# Mutating a nanobody against a pectinesterase inhibitor domain

We started with a nanobody modelled against a pectinesterase inhibitor domain-containing protein from Maleae. Every structure and change in binding described here was computed by a prediction model, and none was measured.

Target: MDEDPDLFSACQGTLDVGLTSAQSIVNYLSSIPREADPRAVVALNDCVEAFGTAAGRIRSSLKQMLLLSSPSSPSFRLEINNVLTWITGAIDDGDTCTEGFKEVVEGPLKTDISNRAEDYKKVTENALALVRTVAEKQAP

Starting nanobody: QVQLQESGGGLVQPGGSLRLSCAASGTSSTFDNGGWYRQAPGKERELVASIFSGGNTLYAESVEGRFTISRDNVKNTLYLQMNSLKPEDTAMYYCRDNYYRSWGQGTQVTVSS

In silico complex, binder last:
């Protein structure tokens, strides 16, 4: 069992930051009064749902990483592939939010959401890259 | 190298409470990423709760709202407060330092009338 604890710690830490980012976005978006432009209301509600789903995928990823089988186990490849799939889905969830805001008029709200989603995406893409490194270092 | 010892298990009635403790010794473990796991007979080991250096916690859905993970970095001790215990919580409970990927020996929790 030749594991790299710094790599696993980085995976878990980066996913933890991504989880915090997604949940912060859910909290922020949920706090915004729903009024005025009907296109903004739908986009806001869709984003709350998207980042809520993203947070769930990141939680599943963390739970799996914390209970990862030995690299020699037949289960390891399935487990790591699940994590890669879930993180990819969490990135896509964030993109779904920003795509839903395309038709919303430019302004401070749209700018703020785009900035938050960009920060989230950078962290979550870093987590994906780290987990891929785990998968590659443990490949047969 | 880290060595872990769980304590605080026992027999309790449904609705009761227990507090598990896990003491770490050896290296400089502080449970920056620590977890509690459980395994019932004939079942796979499952994650019960984890705590991260940033303070986020995760819980199995079956225990959320009833169990609380915490740590004391000065004593190098990880805790699990278990409230509103149910028969399905019966299992051997293990602590883990997730950085070193070390396991304790386990402490039995049995919930029955």
């Amino acid at each position: 069992m030749d594991e790299d604890p710094d790599l696993f710690s980085a995976c878990q830490g980066t996913l933890d930051v991504g989880l915090t980012s997604a949940q912060s976005i859910v909290n922020y978006l949920s706090s915004i009064p729903r009024e005025a432009d009907p296109r903004a209301v739908v986009a806001l509600n869709d984003c709350v749902e998207a980042f809520g789903t993203a947070a769930g995928r990141i939680r599943s990823s963390l739970k799996q990483m914390l209970l990862l089988s030995s690299p020699s186990s037949p289960s390891f490849r399935l487990e790591i592939n699940n994590v890669l799939t879930w993180i990819t889905g969490a990135i896509d969830d964030g993109d779904t939010c920003t795509e839903g805001f395309k038709e919303v008029v430019e302004g401070p709200l749209k700018t703020d959401i785009s900035n938050r989603a960009e920060d989230y995406k950078k962290v979550t893409e870093n987590a994906l890259a780290l987990v891929r490194t785990v998968a590659e270092k443990q490949a047969p | 190298q880290v060595q872990l010892q769980e304590s605080g298990g026992g027999l309790v009635q449904p609705g009761g409470s227990l507090r598990l403790s896990c003491a770490a010794s050896g290296t400089s473990s502080t449970f920056d990423n620590g977890g509690w796991y459980r395994q019932a007979p004939g079942k796979e080991r499952e994650l019960v709760a984890s705590i991260f250096s940033g303070g986020n916690t995760l819980y199995a859905e079956s225990v959320e709202g009833r169990f609380t993970i915490s740590r004391d970095n000065v004593k190098n001790t990880l805790y699990l407060q278990m409230n509103s215990l149910k028969p399905e919580d019966t299992a051997m409970y293990y602590c883990r330092d997730n950085y070193y990927r070390s396991w304790g020996q386990g402490t039995q929790v049995t919930v029955s009338s």

With residues numbered sequentially along each chain, rather than by an antibody scheme, let us see how it sat on this mostly helical site. In CDR2, F52 lay against target D16, L62 and L66, N56 hydrogen-bonded to D16 and T20, L58 rested on R59 and L62, and the Y59 backbone bonded to K63. N33 in CDR1 bonded to target Q12.

From CDR3, R96 and N98 met target L66, while Y99 reached P5, D6 and S9. Framework residues Y37 and L47 covered target K63, L66 and L67. Each design was built on and compared with the best so far, which we will call the reference.

## N56F

Binder N56 hydrogen-bonded to target T20 and to both the side chain and backbone of D16. With phenylalanine there, the design ranked far lower than the start.

No reliable pose emerged. A phenyl ring cannot replace those bonds, and it probably left the acidic D16 poorly accommodated.

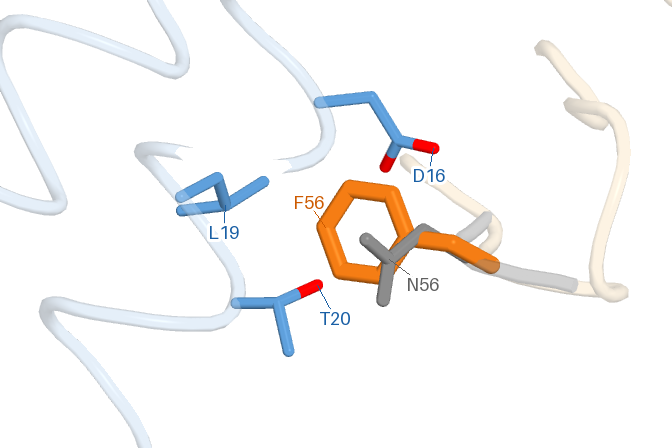
N56F overlaid on the reference pose near D16, L19 and T20, with the old side chain gray, the new one orange and target residues blue. In every panel, a dashed line is a polar contact in that particular model; the discussion ignores those that don't recur across predictions.

## N33S

Next, serine replaced binder N33, the hydrogen-bond partner of target Q12. This design was far superior by the score and became the reference.

S33 only grazed Q12. In CDR2, however, the G54 and T57 backbones gained bonds to target D16 and R59, and N56 met L19, while Y37 and Y59 lost their contacts. Perhaps the shorter side chain let CDR2 settle more favorably, which was worth more than the bond to Q12.

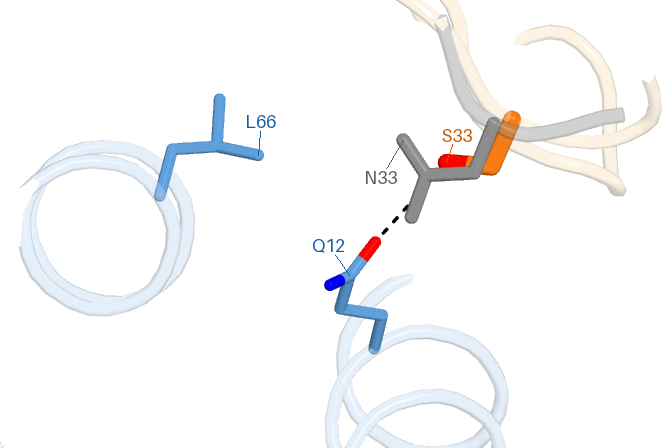
N33S with target Q12 and L66.

## S33Y/N98S

Binder S33 skimmed target Q12, while N98 lay on L66 and bonded to Q12 through its backbone. Changing them to tyrosine and serine was predicted to be strongly deleterious.

The model found no dependable pose. Tyrosine may have crowded position 33, or serine may have covered L66 poorly; we could not separate the two.

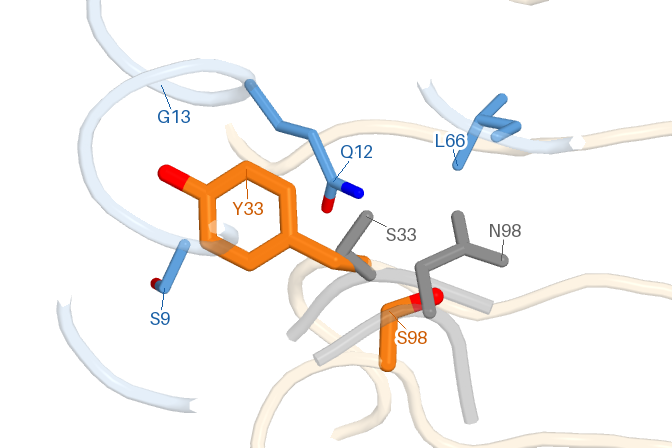
S33Y/N98S with target S9, Q12, G13 and L66.

## F52V/N56D

In CDR2, F52 touched target Q12, D16, L62 and L66, and N56 bonded to D16 and T20. The valine and aspartate pair underperformed badly in silico.

Its placement was uncertain. Valine offered less hydrophobic reach, and aspartate brought a negative charge toward target D16, so either could have been responsible.

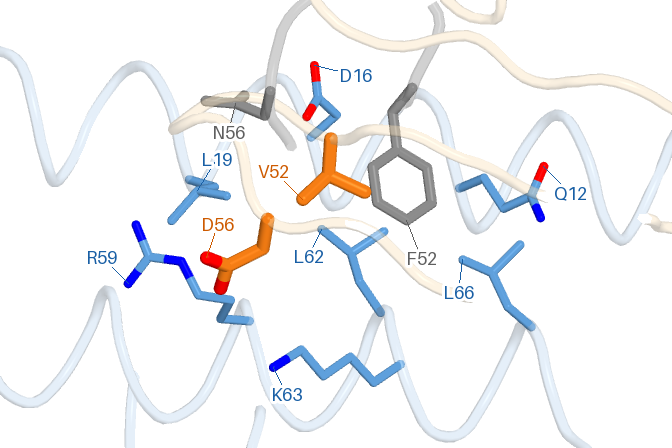
F52V/N56D with target Q12, D16, L19, R59, L62, K63 and L66.

## L58F/R101F

Binder L58 rested on target R59, L62 and K63. R101, in CDR3, lay against F8 and bonded to the backbones of M65 and L68. With phenylalanine at both positions, the design was predicted to bind much worse.

There was no trustworthy pose to inspect. A ring at 101 could not make arginine's hydrogen bonds, and one at 58 may have been too bulky.

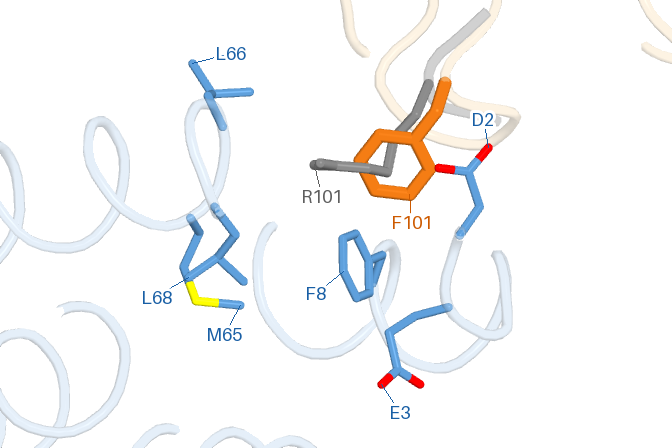
R101F overlaid on the reference pose, with target D2, E3, F8, M65, L66 and L68.

## N56T

What about threonine in place of binder N56, the partner of target D16, L19 and T20? It ranked far below the reference.

T56 kept one bond to D16 and still touched L19, but no longer bonded to T20 or the D16 backbone. Binder Y37 regained target L67, yet the G54 and T57 backbone bonds disappeared. A lone hydroxyl apparently could not do the work of an amide, which can donate and accept through separate atoms.

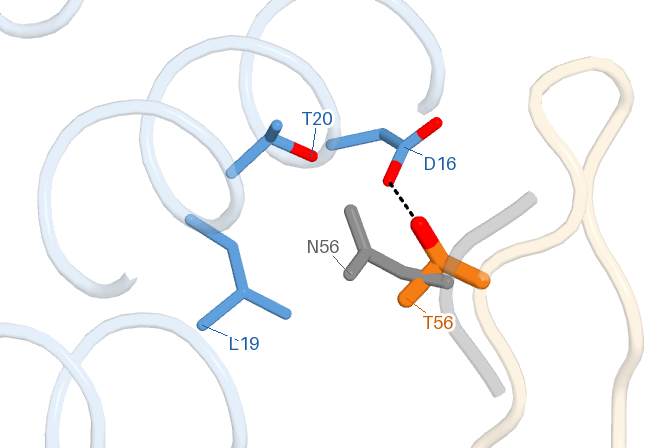
N56T with target D16, L19 and T20.

## N56T/L58E

Here the same threonine, replacing the link to target D16 and T20, came with glutamate at binder L58, which lay on R59, L62 and K63. The pair was far inferior by the score.

Unlike N56T alone, it had no reliable pose. Glutamate might seem suited to R59 and K63, but it offered no rescue, perhaps because L62 needed a nonpolar neighbor.

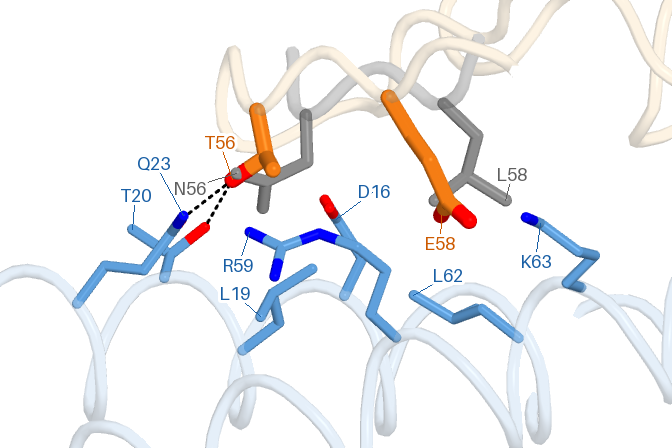
N56T/L58E with target D16, L19, T20, Q23, R59, L62 and K63.

## L58F/Y99F

Phenylalanine replaced both binder L58, on target R59, L62 and K63, and Y99, then on S9 and Q12. The combination was predicted to be highly deleterious.

Again the pose was unresolved. Both designs containing L58F had fared poorly, suggesting a poor fit for the ring, although losing the Y99 hydroxyl could also have mattered.

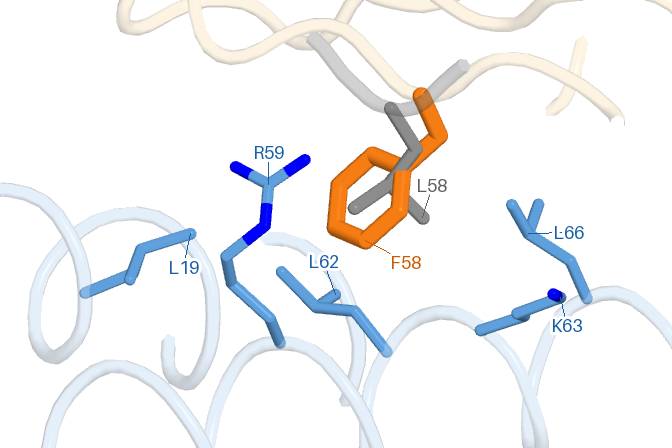
L58F with target L19, R59, L62, K63 and L66.

## G54S

Binder G54 in CDR2 bonded to target D16 through its backbone. Serine here outperformed the reference in silico and was carried forward alongside N33S.

S54 kept the backbone bond and added another to D16 from its hydroxyl. Binder Y37, Y59 and Y99 also recovered contacts with target L67, K63 and P5, respectively. A small donor beside a carboxylate plausibly secured the loop without crowding it.

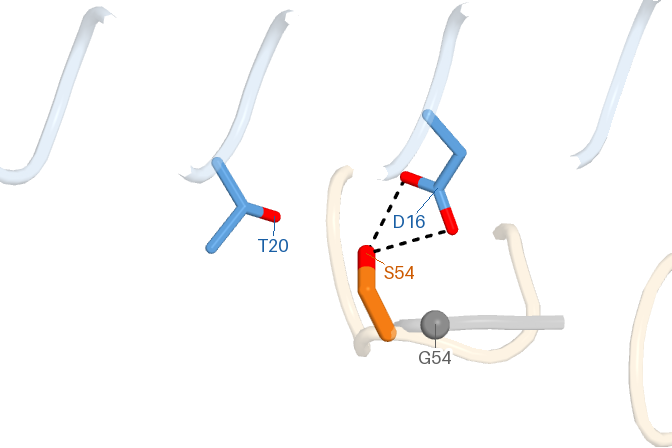
G54S with target D16 and T20.

## N56L/L58Q

Leucine replaced binder N56, bonded to target D16 and T20, and glutamine replaced L58, seated on R59, L62 and K63. The design ranked much lower.

It could not be placed with confidence. The pair removed hydrogen-bonding groups from a polar patch and added them beside a hydrophobic one, and either mismatch may have been costly.

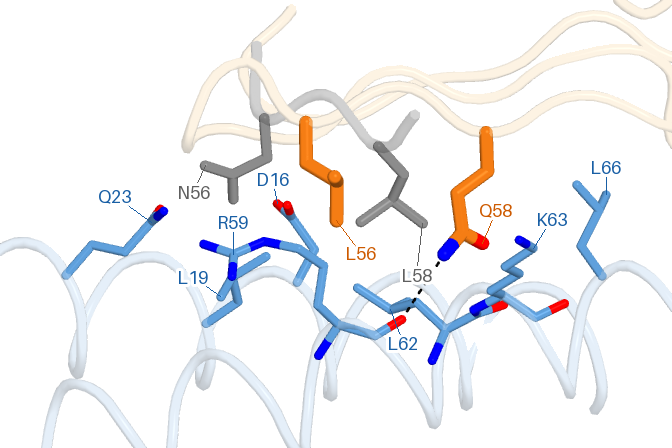
N56L/L58Q with target D16, L19, Q23, R59, L62, K63 and L66.

## F52H

Binder F52 leaned on target D16, L62 and L66. With histidine, another aromatic ring, the nanobody was predicted to bind far worse.

The pose shifted, leaving H52 just brushing target G13 and D16. The S54 backbone bond to D16 and the N56 contact with L19 were lost too. The more polar ring was probably a poor partner for the target's leucines.

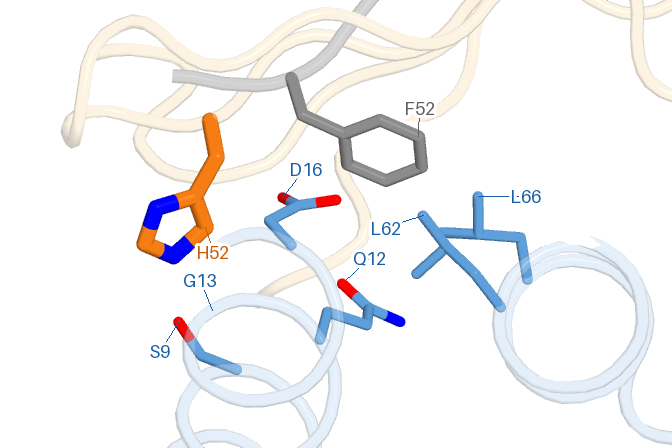
F52H with target S9, Q12, G13, D16, L62 and L66.

## Y100L

Y100 in CDR3 had no persistent contact with the target. Its mutation to leucine was predicted to be about neutral, and the reference stayed.

L100 made no lasting contact either. Elsewhere, gains around target Q12 and T20 came with losses at E3, P5 and D6. These exchanges may have roughly cancelled.

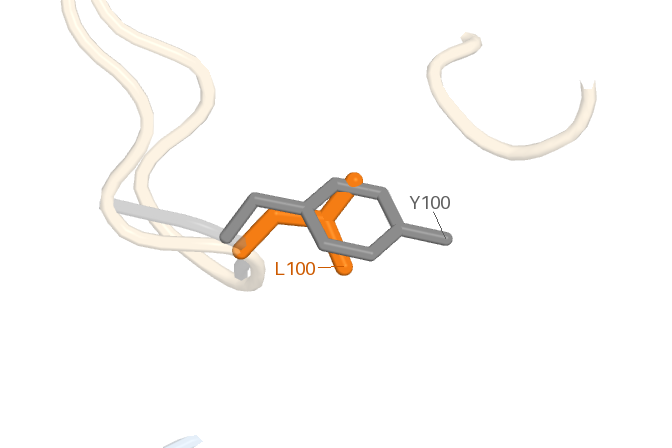
Y100L, with no target residue near enough to be drawn.

## S29A/F52L

S29 in CDR1 had no regular target partner, whereas F52 touched target D16, L62 and L66. With alanine and leucine in their places, the design ranked higher, and both mutations entered the reference.

A29 remained out of contact. L52 kept D16 and L62 but let go of L66, whose backbone regained a bond from binder Y37. A trimmer hydrophobic side chain may have fitted better, although neither mutation was tried alone, so we could not assign the gain.

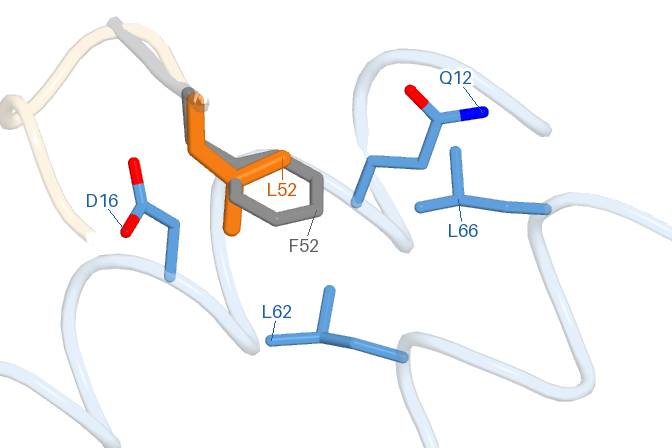
F52L with target Q12, D16, L62 and L66.

## N56K

Binder N56 still bonded to target D16 and T20 and touched L19. Lysine in its place underperformed by a wide margin in silico.

K56 formed a salt bridge with D16, bonded to T20 and retained L19, while S54 lost its backbone bond to D16. Those contacts explain little of so large a drop. Possibly the long, flexible side chain disturbed an arrangement that suited a compact amide.

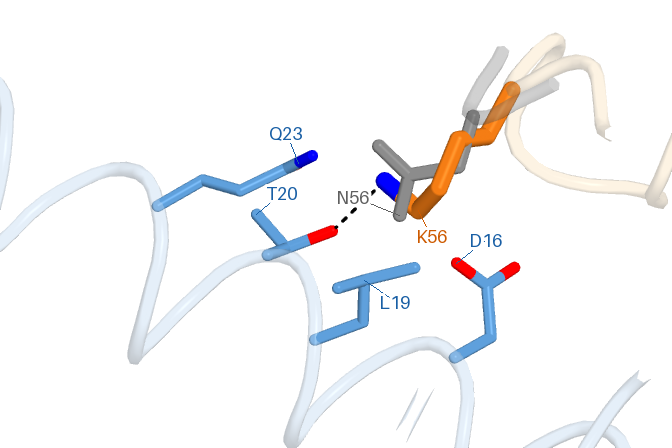
N56K with target D16, L19, T20 and Q23.

## S54D/R101L

Binder S54 bonded to target D16 through both backbone and hydroxyl, and R101 rested on F8. With aspartate and leucine there, the design was markedly inferior by the score.

No convincing pose was found. Repulsion between binder D54 and target D16 was a likely cause, but the loss of arginine may have contributed.

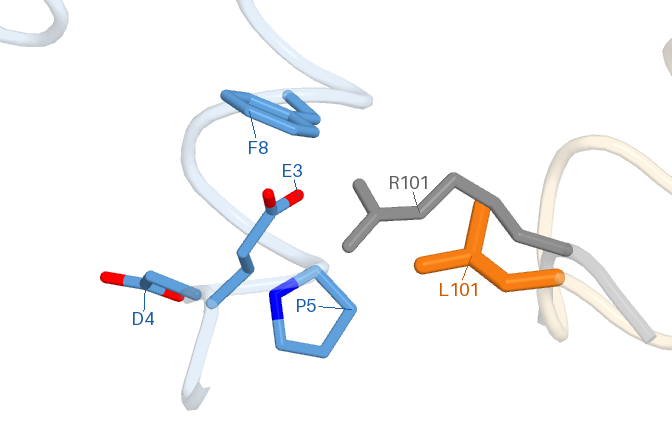
R101L overlaid on the reference pose, with target E3, D4, P5 and F8.

## L52G

Binder L52 lay against target D16 and L62. Reducing it to glycine was predicted to be severely deleterious.

G52 hardly reached D16 and no longer met L62. Removing the side chain presumably left a gap and may also have loosened CDR2.

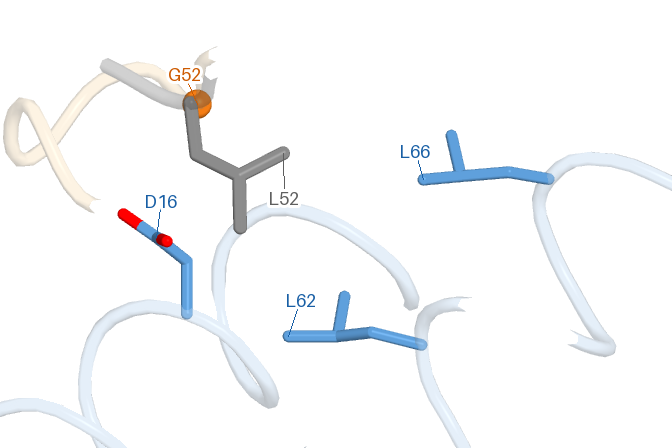
L52G with target D16, L62 and L66.

## L52D

Aspartate then replaced the same binder leucine, beside target D16 and L62. This design ranked far lower than the reference.

The model could not settle on a pose. Although similar to leucine in shape, aspartate would have placed a charge against nonpolar L62 and near the like charge of D16.

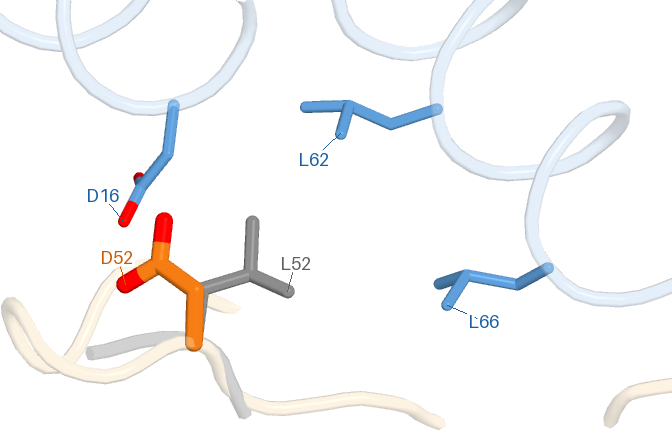
L52D overlaid on the reference pose, with target D16, L62 and L66.

## The design with S29A/N33S/F52L/G54S

The best design overall carried these four mutations. It was predicted to bind far better than the start, with a confidently modelled interface.

Final nanobody: QVQLQESGGGLVQPGGSLRLSCAASGTSATFDSGGWYRQAPGKERELVASILSSGNTLYAESVEGRFTISRDNVKNTLYLQMNSLKPEDTAMYYCRDNYYRSWGQGTQVTVSS

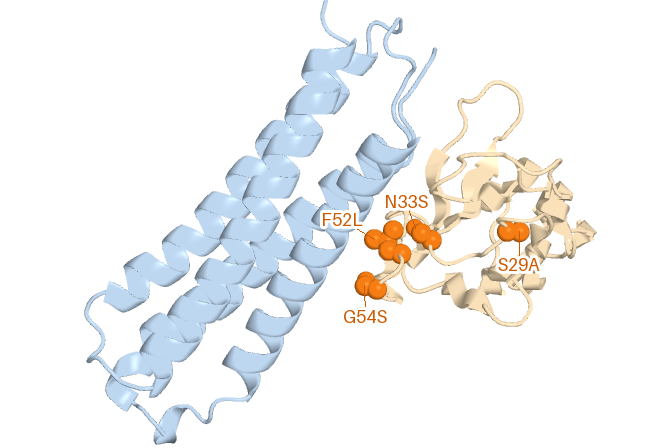
The final complex, with the target pale blue, the binder pale orange and the side chains that differ from the start as orange spheres.

So what did this target want? Around its D16 and T20, the predictions favored compact, neutral hydrogen-bonding groups: serine at binder position 54 and asparagine at 56. Every replacement of N56 ranked far lower, even a lysine that made a salt bridge. Designs with aspartate at 52, 54 or 56 all fared poorly, though only L52D was tested alone.

Against target L62, the predictions favored a substantial hydrophobic side chain at binder position 52, leucine or phenylalanine, and disfavored histidine, aspartate and glycine. Leucine at 58 also looked worth keeping, with the caution that its replacements always came with another mutation. At 33, small serine was preferred to asparagine, despite giving up a hydrogen bond.

The rest of the modelled interface came from binder Y37, L47, Y59, R96 and N98 along target K63, L66 and L67, and from Y99 and R101 on the helix spanning P5 to S9. These were changed only in pairs or not at all, while position 100 tolerated leucine. Above all, the predictions favored preserving the neutral donors around D16 and the hydrophobic cover on L62, and avoiding charge or lost packing at either site.